# A minibinder for a Pontibacter DUF4440 protein

A methionine on one of the target's helices offers a greasy, flexible side chain for a binder to wrap around. Nearby lie aromatic rings and a scattering of charges. The target is a DUF4440 domain-containing protein from Pontibacter, possibly just one domain of it, and the design is a 64-residue minibinder.

Target: MKKLFLILLLATSVLYTSKAQQTAAPQADVASIEAITAAGLKIISGPKGQQRDMEAFKALFLPNAQMGGVFYKGDSSFVRLTTVENFADRNGPAYAEMGFYENQLALRIERFGKLATAFQTYETRMGSPTGKVEDRGVNTYQLVYDQGRWWIASLLFTPETATQPIPKKYLK

Starting binder: MLEEIRKYIKNPEAFEEFLRDYNGIVIIAFILKELGIDDPEEAKEKAKKLREKFGLDPDDLYIR

Predicted structure:
């Protein structure tokens, strides 16, 4: 338990401190609309076996924020709404079971003061960050600036379908 | 695998509801874990076959 052991303890302590700070929605992740919409994708993305930091994910959202989407069965559609907590509890373990990656293709922002909306075109992959594109679609955000940071008040999403391709204007 | 999903297996109507109402990523993850499959694409194909057995569209697997 000499100098080497003390150095190892200090290095371990620093690493744990950095991890804990990032888990609590680091300021860099919520400082801008671009940052907070990227942070959500970053948190859920990663290889098989890597536990996603779903506490950090939930920390991006206001209390009682709405999540959900519009989904399709053939030519029919239906709406599914959920809580951020329920989404995190269901999807976090599922992402880790297979490896899951979501990246932004384009982002459009409309802002008026402390209120904003964002329209984010995404694509996803299972298993590998560079393999076959599994899905594409759109995330829509309602955002508020409060307490020195941005918050997600609502995140609704919908996939691209064969009969509803993403228009070229949303790919840039 | 997820404890709450196992109760749907014991009840066919609840399992059909699981296959219909949950997003595709959760369904695929269930197949990977319960059947010990390593390949997400293989698990996706089995999920499609399960949906067909319950009269559901095999292509309605949304990944969110």
């Amino acid at each position: 338990m000499k100098k080497l052991f003390l150095i190892l303890l200090l290095a371990t302590s620093v690493l744990y401190t950095s991890k804990a700070q990032q888990t609590a929605a680091p300021q860099a992740d919520v400082a801008s609309i671009e940052a907070i919409t990227a942070a959500g994708l970053k948190i859920i993305s990663g290889p098989k076996g890597q536990q996603r930091d779903m506490e950090a994910f939930k920390a991006l959202f206001l209390p009682n924020a709405q999540m959900g989407g519009v989904f399709y069965k053939g030519d029919s559609s239906f709406v599914r709404l959920t809580t951020v907590e329920n989404f995190a509890d269901r999807n976090g373990p599922a992402y880790a079971e297979m490896g899951f990656y979501e990246n932004q293709l384009a982002l459009r922002i409309e802002r008026f003061g402390k209120l904003a909306t964002a329209f984010q075109t995404y694509e996803t992959r299972m298993g590998s960050p560079t393999g076959k594109v599994e899905d594409r679609g759109v995330n829509t955000y309602q955002l508020v600036y409060d307490q020195g940071r941005w918050w997600i008040a609502s995140l609704l999403f919908t996939p691209e379908t064969a009969t509803q391709p993403i228009p070229k204007k949303y790919l840039k | 695998m997820l404890e709450e999903i196992r109760k749907y297996i014991k009840n066919p109507e609840a399992f059909e509801e699981f296959l219909r109402d949950y997003n595709g990523i959760v369904i695929i993850a269930f197949i990977l874990k319960e059947l010990g499959i390593d390949d997400p694409e293989e698990a996706k194909e089995k999920a499609k076959k399960l949906r067909e057995k319950f009269g559901l569209d095999p292509d309605d697997l949304y990944i969110r």

Every structure and effect here comes from prediction, and no binding has been measured.

That methionine is target Met98, which meets Ile25, Ile28 and Leu32 of the binder's third helix. The binder's C-terminal tail lies against the target's strands. Each mutant is compared with the template, the best design so far. Replacements always refer to the binder.

## Asn23Leu and Ile63Gln

With Asn23Leu and Ile63Gln, predicted binding is much weaker. In the template, loop residue Asn23 hydrogen-bonds to target Asn91, and tail residue Ile63 rests on target Phe100 and Glu134. Leucine cannot make that side-chain bond, and glutamine brings a polar group to an aromatic surface. Either could hurt, but the mutant has no reliable placement to inspect.

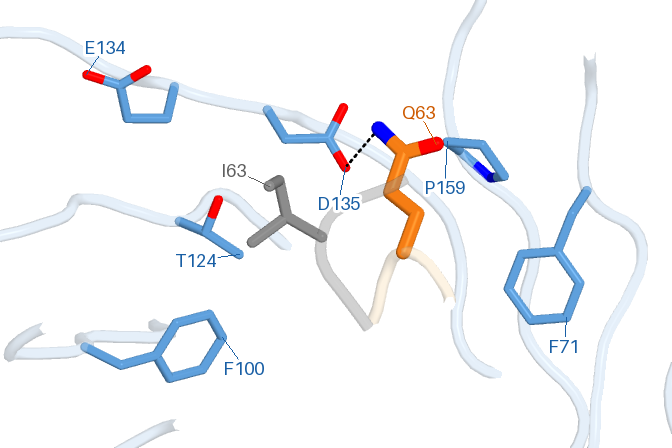
Ile63Gln near target Phe100 and Glu134, with the old side chain gray, the new one orange and target residues blue. Throughout, dashed lines are the polar contacts of just the one model drawn; the text follows the consensus of the predictions, so the two can differ.

## Arg20His, Glu41Lys and Arg64Ile

Arg20His, Glu41Lys and Arg64Ile together are predicted to be harmful. Arg20, in helix 2, only grazes target Arg80, but Glu41 in helix 4 pairs with target Lys132. Terminal Arg64 forms a salt bridge with target Glu102 and hydrogen-bonds to Tyr122 and Asn139. The mutant's position is uncertain, though isoleucine could supply none of those polar bonds.

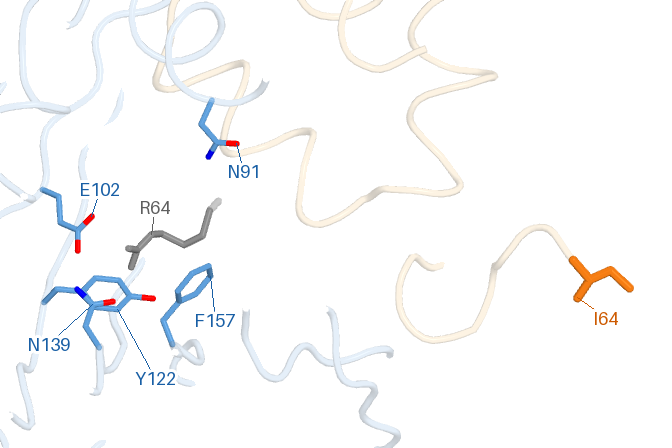
Arg64Ile near target Glu102, Tyr122 and Asn139, with the mutant laid onto the template's pose.

## Ala29Met and Pro40Ser

The mutant with Ala29Met and Pro40Ser comes out far behind in the prediction. Ala29, in helix 3, fits against target Ala94 and Glu97, while Pro40 in helix 4 touches target Met126. Methionine may crowd the first spot and serine may be too polar for the second, but no dependable pose is available to check.

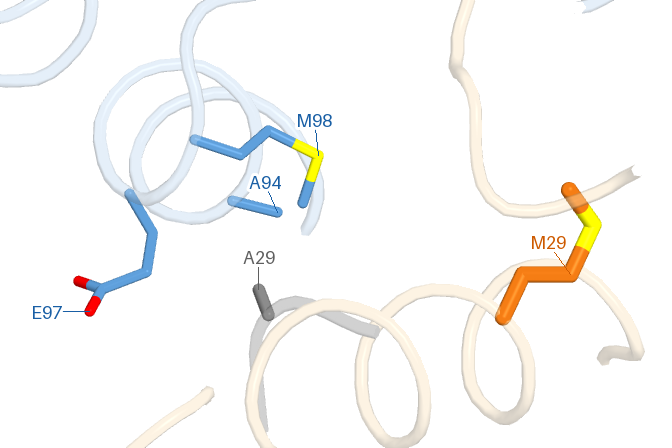
Ala29Met near target Ala94, Glu97 and Met98, with the mutant laid onto the template's pose.

## Pro40Ile and Ile63Leu

Combining Pro40Ile and Ile63Leu gives a design predicted to bind much more tightly. Ile40 keeps proline's contact with target Met126, and residue 63 turns from Phe100 and Glu134 to that same methionine. Both aliphatic side chains suit its nonpolar surface. Binder Asp57 and Asp60 also gain salt bridges to target Lys73. Credit cannot be divided here, and both replacements enter the template.

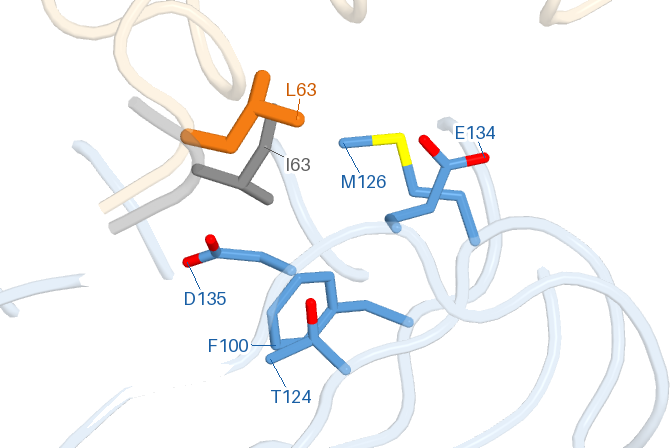
Ile63Leu among target Phe100, Met126 and Glu134.

## Asn23Thr, Ile40Gln and Lys44Arg

For Asn23Thr, Ile40Gln and Lys44Arg, predicted binding is far weaker. Threonine may be too short to reach target Asn91, and glutamine is a polar substitute beside Met126. Arginine retains the charge with which Lys44, in helix 4, pairs with target Glu134. These are inferences, since the mutant finds no trustworthy position.

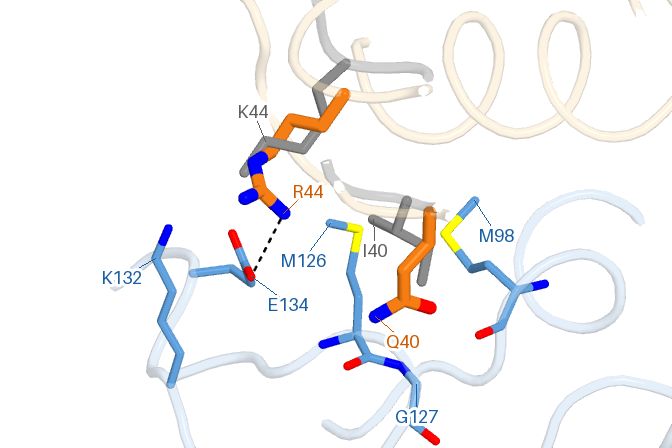
Ile40Gln and Lys44Arg near target Met126, Lys132 and Glu134.

## Leu2Phe

Leu2Phe is predicted to be helpful. Neither side chain, at the start of helix 1, touches the target consistently in these models. Elsewhere, binder Val26 gains contact with target Asn91, binder Asp38 pairs with target Lys48, and binder Arg64 reaches target Pro159. The effect may be indirect, and the contacts leave its cause open. Phe2 joins the template.

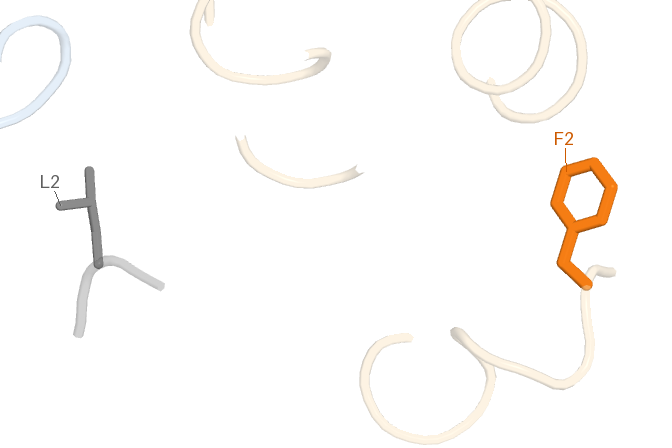
Leu2Phe, with the old binder laid onto the new pose and no target residue close enough to draw.

## Asp21Glu, Tyr22Glu and Tyr62Leu

Asp21Glu, Tyr22Glu and Tyr62Leu yield a mutant predicted to bind worse. Asp21, ending helix 2, only brushes target Arg80 and Arg90, and loop residue Tyr22 leans on Arg90. The new Glu21 and Glu22 form salt bridges with Arg80 and Arg90, respectively. In the tail, Leu62 still meets target Phe71 and Phe78. The added bridges may not offset the missing aromatic rings and the broken pairings with target Lys48 and Lys73.

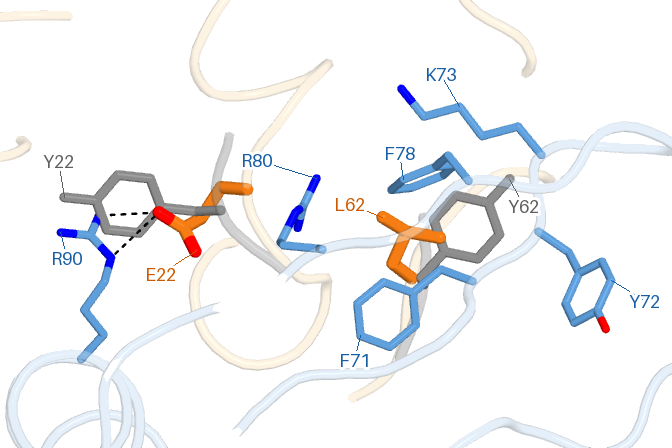
Tyr62Leu and Tyr22Glu near target Phe71, Phe78 and Arg90.

## Ile25Ser, Arg51Lys and Leu63Ile

Together, Ile25Ser, Arg51Lys and Leu63Ile are predicted to be very harmful. Ile25 nestles against target Tyr95, Met98 and Phe100, a hydrophobic patch that small, polar serine only skims. Residue 51, in helix 4, makes no lasting target contact either way. Ile63 spreads beyond Met126 to Phe100, Glu134 and Asp135, so touching more residues does not rescue this mutant.

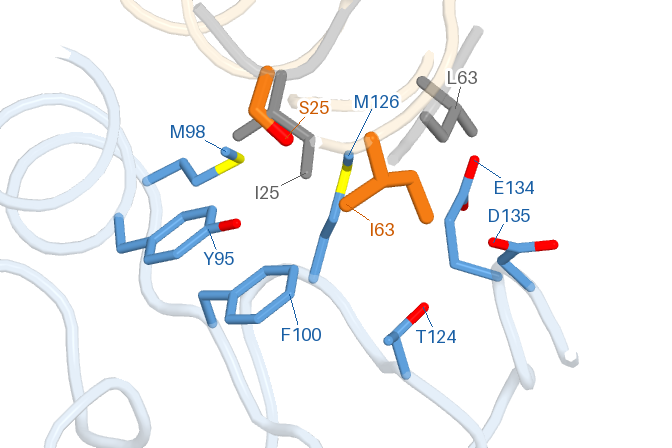
Leu63Ile and Ile25Ser near target Tyr95, Met98, Phe100 and Met126.

## Leu63Ile

Leu63Ile alone falls far behind the template in the prediction. Both isomers touch target Met126, but binder Val26, Asp57 and Arg64 lose contacts with target Asn91, Lys73 and Pro159, respectively. Isoleucine branches closer to the backbone, which may alter how the tail settles. In this template, shape appears to matter even at equal size.

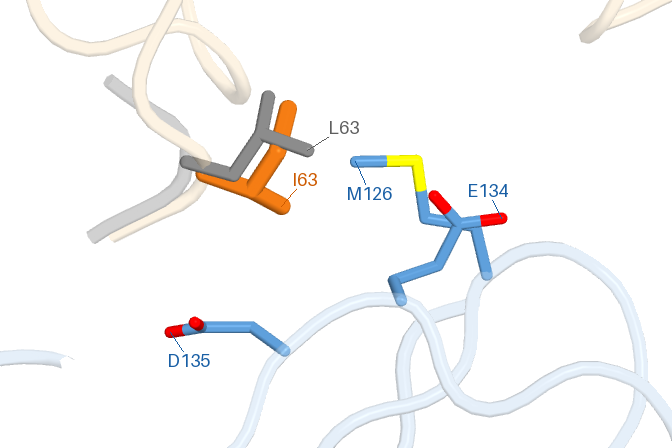
Leu63Ile beside target Met126, Glu134 and Asp135.

## Tyr22Arg, Asn23Arg and Tyr62Glu

The Tyr22Arg, Asn23Arg and Tyr62Glu mutant is predicted to bind far more weakly. It puts positive charges where the binder meets target Arg90 and Asn91, and a carboxylate where a ring lay against Phe71 and Phe78. Repulsion and lost packing are plausible causes, although the model cannot place this binder with confidence.

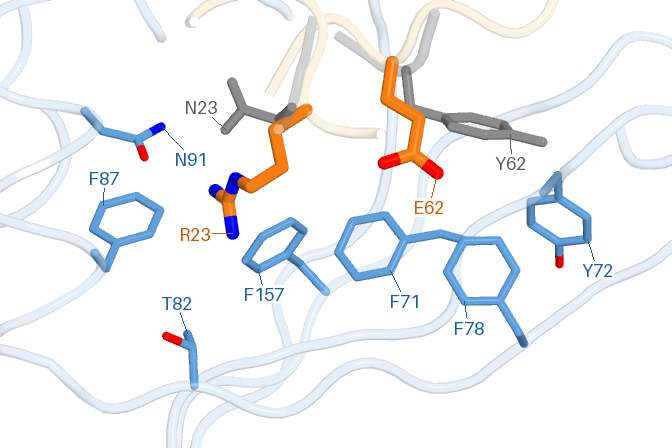
Asn23Arg and Tyr62Glu near target Asn91, Phe71 and Phe78.

## Ile40Pro, Leu63Ile and Arg64Asn

With Ile40Pro, Leu63Ile and Arg64Asn, the design is predicted to bind much worse. Pro40 and Ile63 still touch target Met126 and pick up other neighbours. The shorter, neutral Asn64 keeps a hydrogen bond to target Tyr122 but loses arginine's bonds to Glu102 and Asn139. That may be costly, though Leu63Ile produces a large predicted drop by itself.

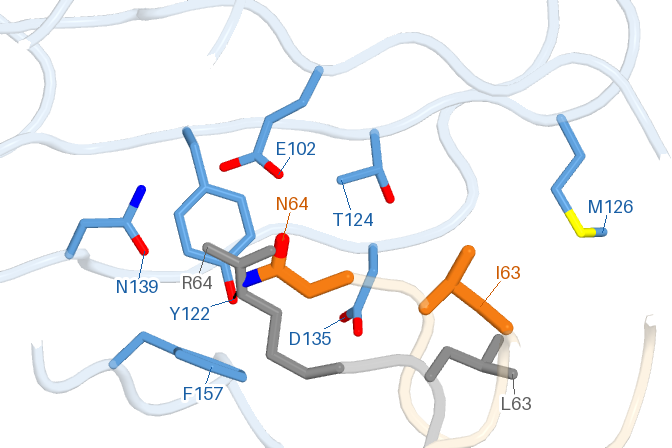
Arg64Asn and Leu63Ile near target Glu102, Tyr122, Met126 and Asn139.

## Ile25Val

Ile25Val leaves predicted binding weaker. Valine stays against target Tyr95 and Met98 but, being a carbon shorter, no longer reaches Phe100. Salt bridges to target Lys48 and Lys73 also disappear. The patch seems to need reach as well as hydrophobicity, which would fit the result with serine too.

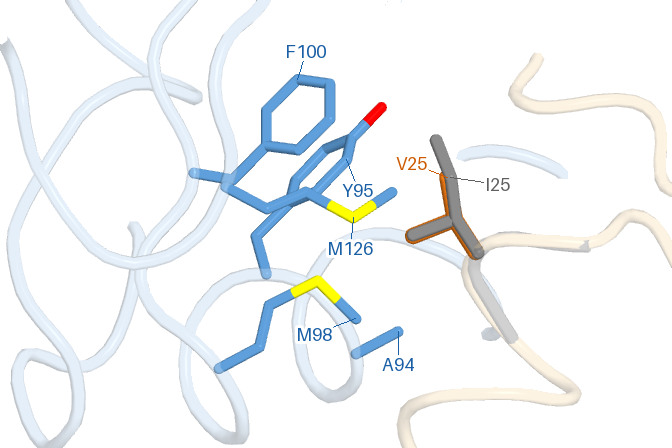
Ile25Val facing target Tyr95, Met98 and Phe100.

## Ala14Lys, Phe15Leu and Tyr22Trp

The mutant carrying Ala14Lys, Phe15Leu and Tyr22Trp comes out ahead in the prediction. Positions 14 and 15, in helix 2, have no stable target contact before or after. Trp22 lies on target Arg90 as tyrosine did, and its broader ring may stack better with arginine, though the helix replacements could contribute indirectly. The contacts lost with Leu63Ile vanish here too, so they cannot alone explain that earlier drop. All three replacements are carried forward.

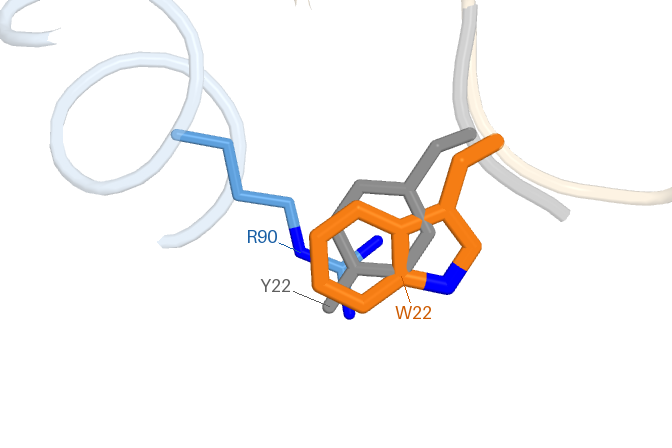
Tyr22Trp beside target Arg90.

## Trp22Phe, Ile40Ala and Glu41Ile

After Trp22Phe, Ile40Ala and Glu41Ile, predicted binding is markedly weaker. Phe22 loses steady contact with target Arg90, Ala40 offers Met126 less surface while also touching Met98, and Ile41 cannot pair with Lys132. The binder shifts, and its Met1 and Phe2, which touch target Pro93 in the current template, pull away. No single cause stands out.

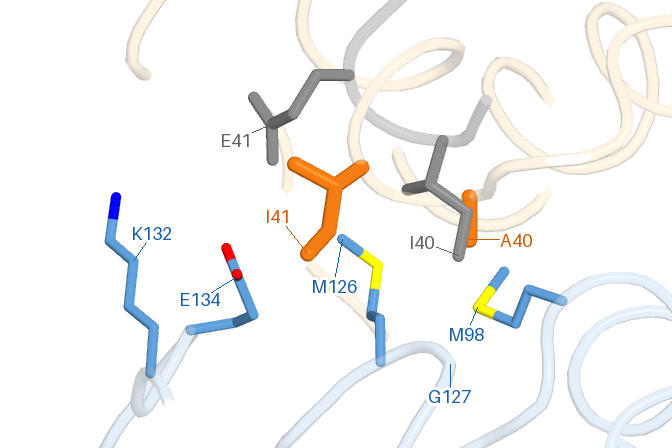
Ile40Ala and Glu41Ile near target Met126, Lys132 and Glu134.

## Phe2Asp, Val26Tyr and Asp60Glu

Phe2Asp, Val26Tyr and Asp60Glu are predicted to be strongly harmful in combination. The template's Phe2 rests on target Pro93 and Glu97, whereas aspartate loses both contacts and may be repelled by the glutamate. Tyr26 in helix 3 still touches target Arg90, and Glu60 in the tail keeps the salt bridge to Lys73. Position 2 is a likely contributor, but tyrosine's bulk could matter too.

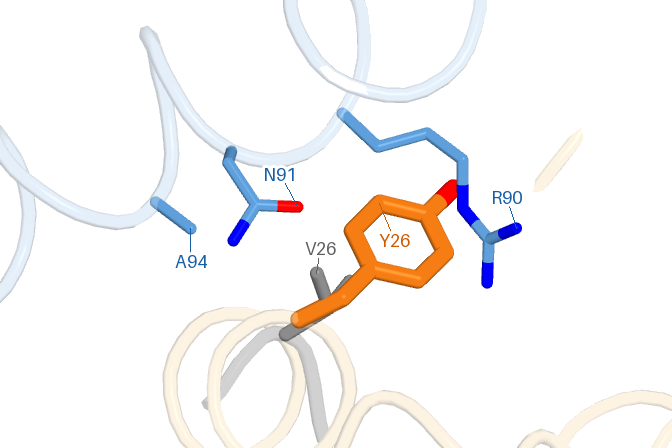
Val26Tyr near target Arg90, Asn91 and Ala94.

## Asn23Arg and Tyr62Arg

Asn23Arg with Tyr62Arg is predicted to bind far worse. Arg23 gives up the hydrogen bond to target Asn91 and lies on Phe71 instead. Arg62 leaves target Phe71 and Phe78 and merely grazes Tyr72. Long cationic side chains seem poorly suited to these spots, perhaps because target Lys73 and Arg80 are nearby.

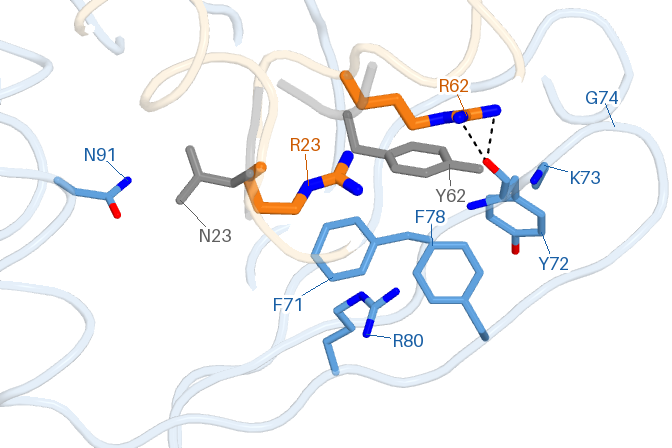
Tyr62Arg and Asn23Arg near target Phe71, Tyr72, Phe78 and Asn91.

## What the target favors

The best design carries Leu2Phe, Ala14Lys, Phe15Leu, Tyr22Trp, Pro40Ile and Ile63Leu. It is predicted to bind far better than the starting binder, with a confidently modelled interface.

Final binder: MFEEIRKYIKNPEKLEEFLRDWNGIVIIAFILKELGIDDIEEAKEKAKKLREKFGLDPDDLYLR

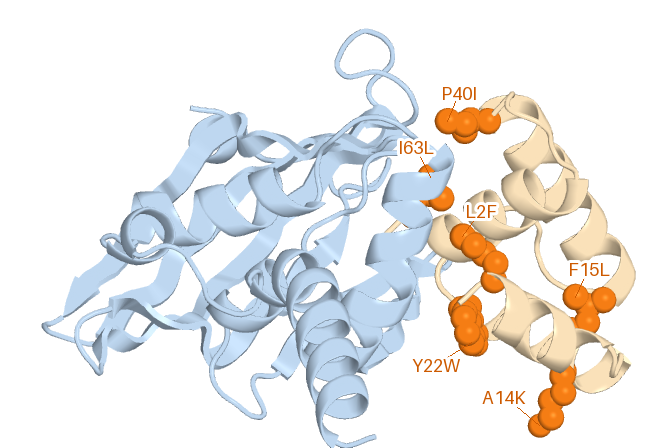
The final complex, with the target pale blue, the binder pale orange and side chains that differ from the start as orange spheres.

The predictions favor a well-fitted hydrophobic centre. Binder Ile25 spans target Tyr95, Met98 and Phe100, with Ile28 and Leu32 also covering Met98, while Ile40 and Leu63 share target Met126. Single replacements give the clearest evidence: isoleucine over valine at 25, leucine over isoleucine at 63, and phenylalanine over leucine at 2.

The other preferences rest on combined replacements and are less certain. They point to binder Trp22 against target Arg90, Tyr62 against Phe71 and Phe78, and a small residue at 29 beside Ala94. Among polar contacts, the predictions favor keeping binder Asn23 for target Asn91, Glu41 for Lys132, and Arg64 for Glu102, Tyr122 and Asn139. They argue against smaller or polar side chains in the hydrophobic centre, and against trading aromatic rings for charges, even when new salt bridges form.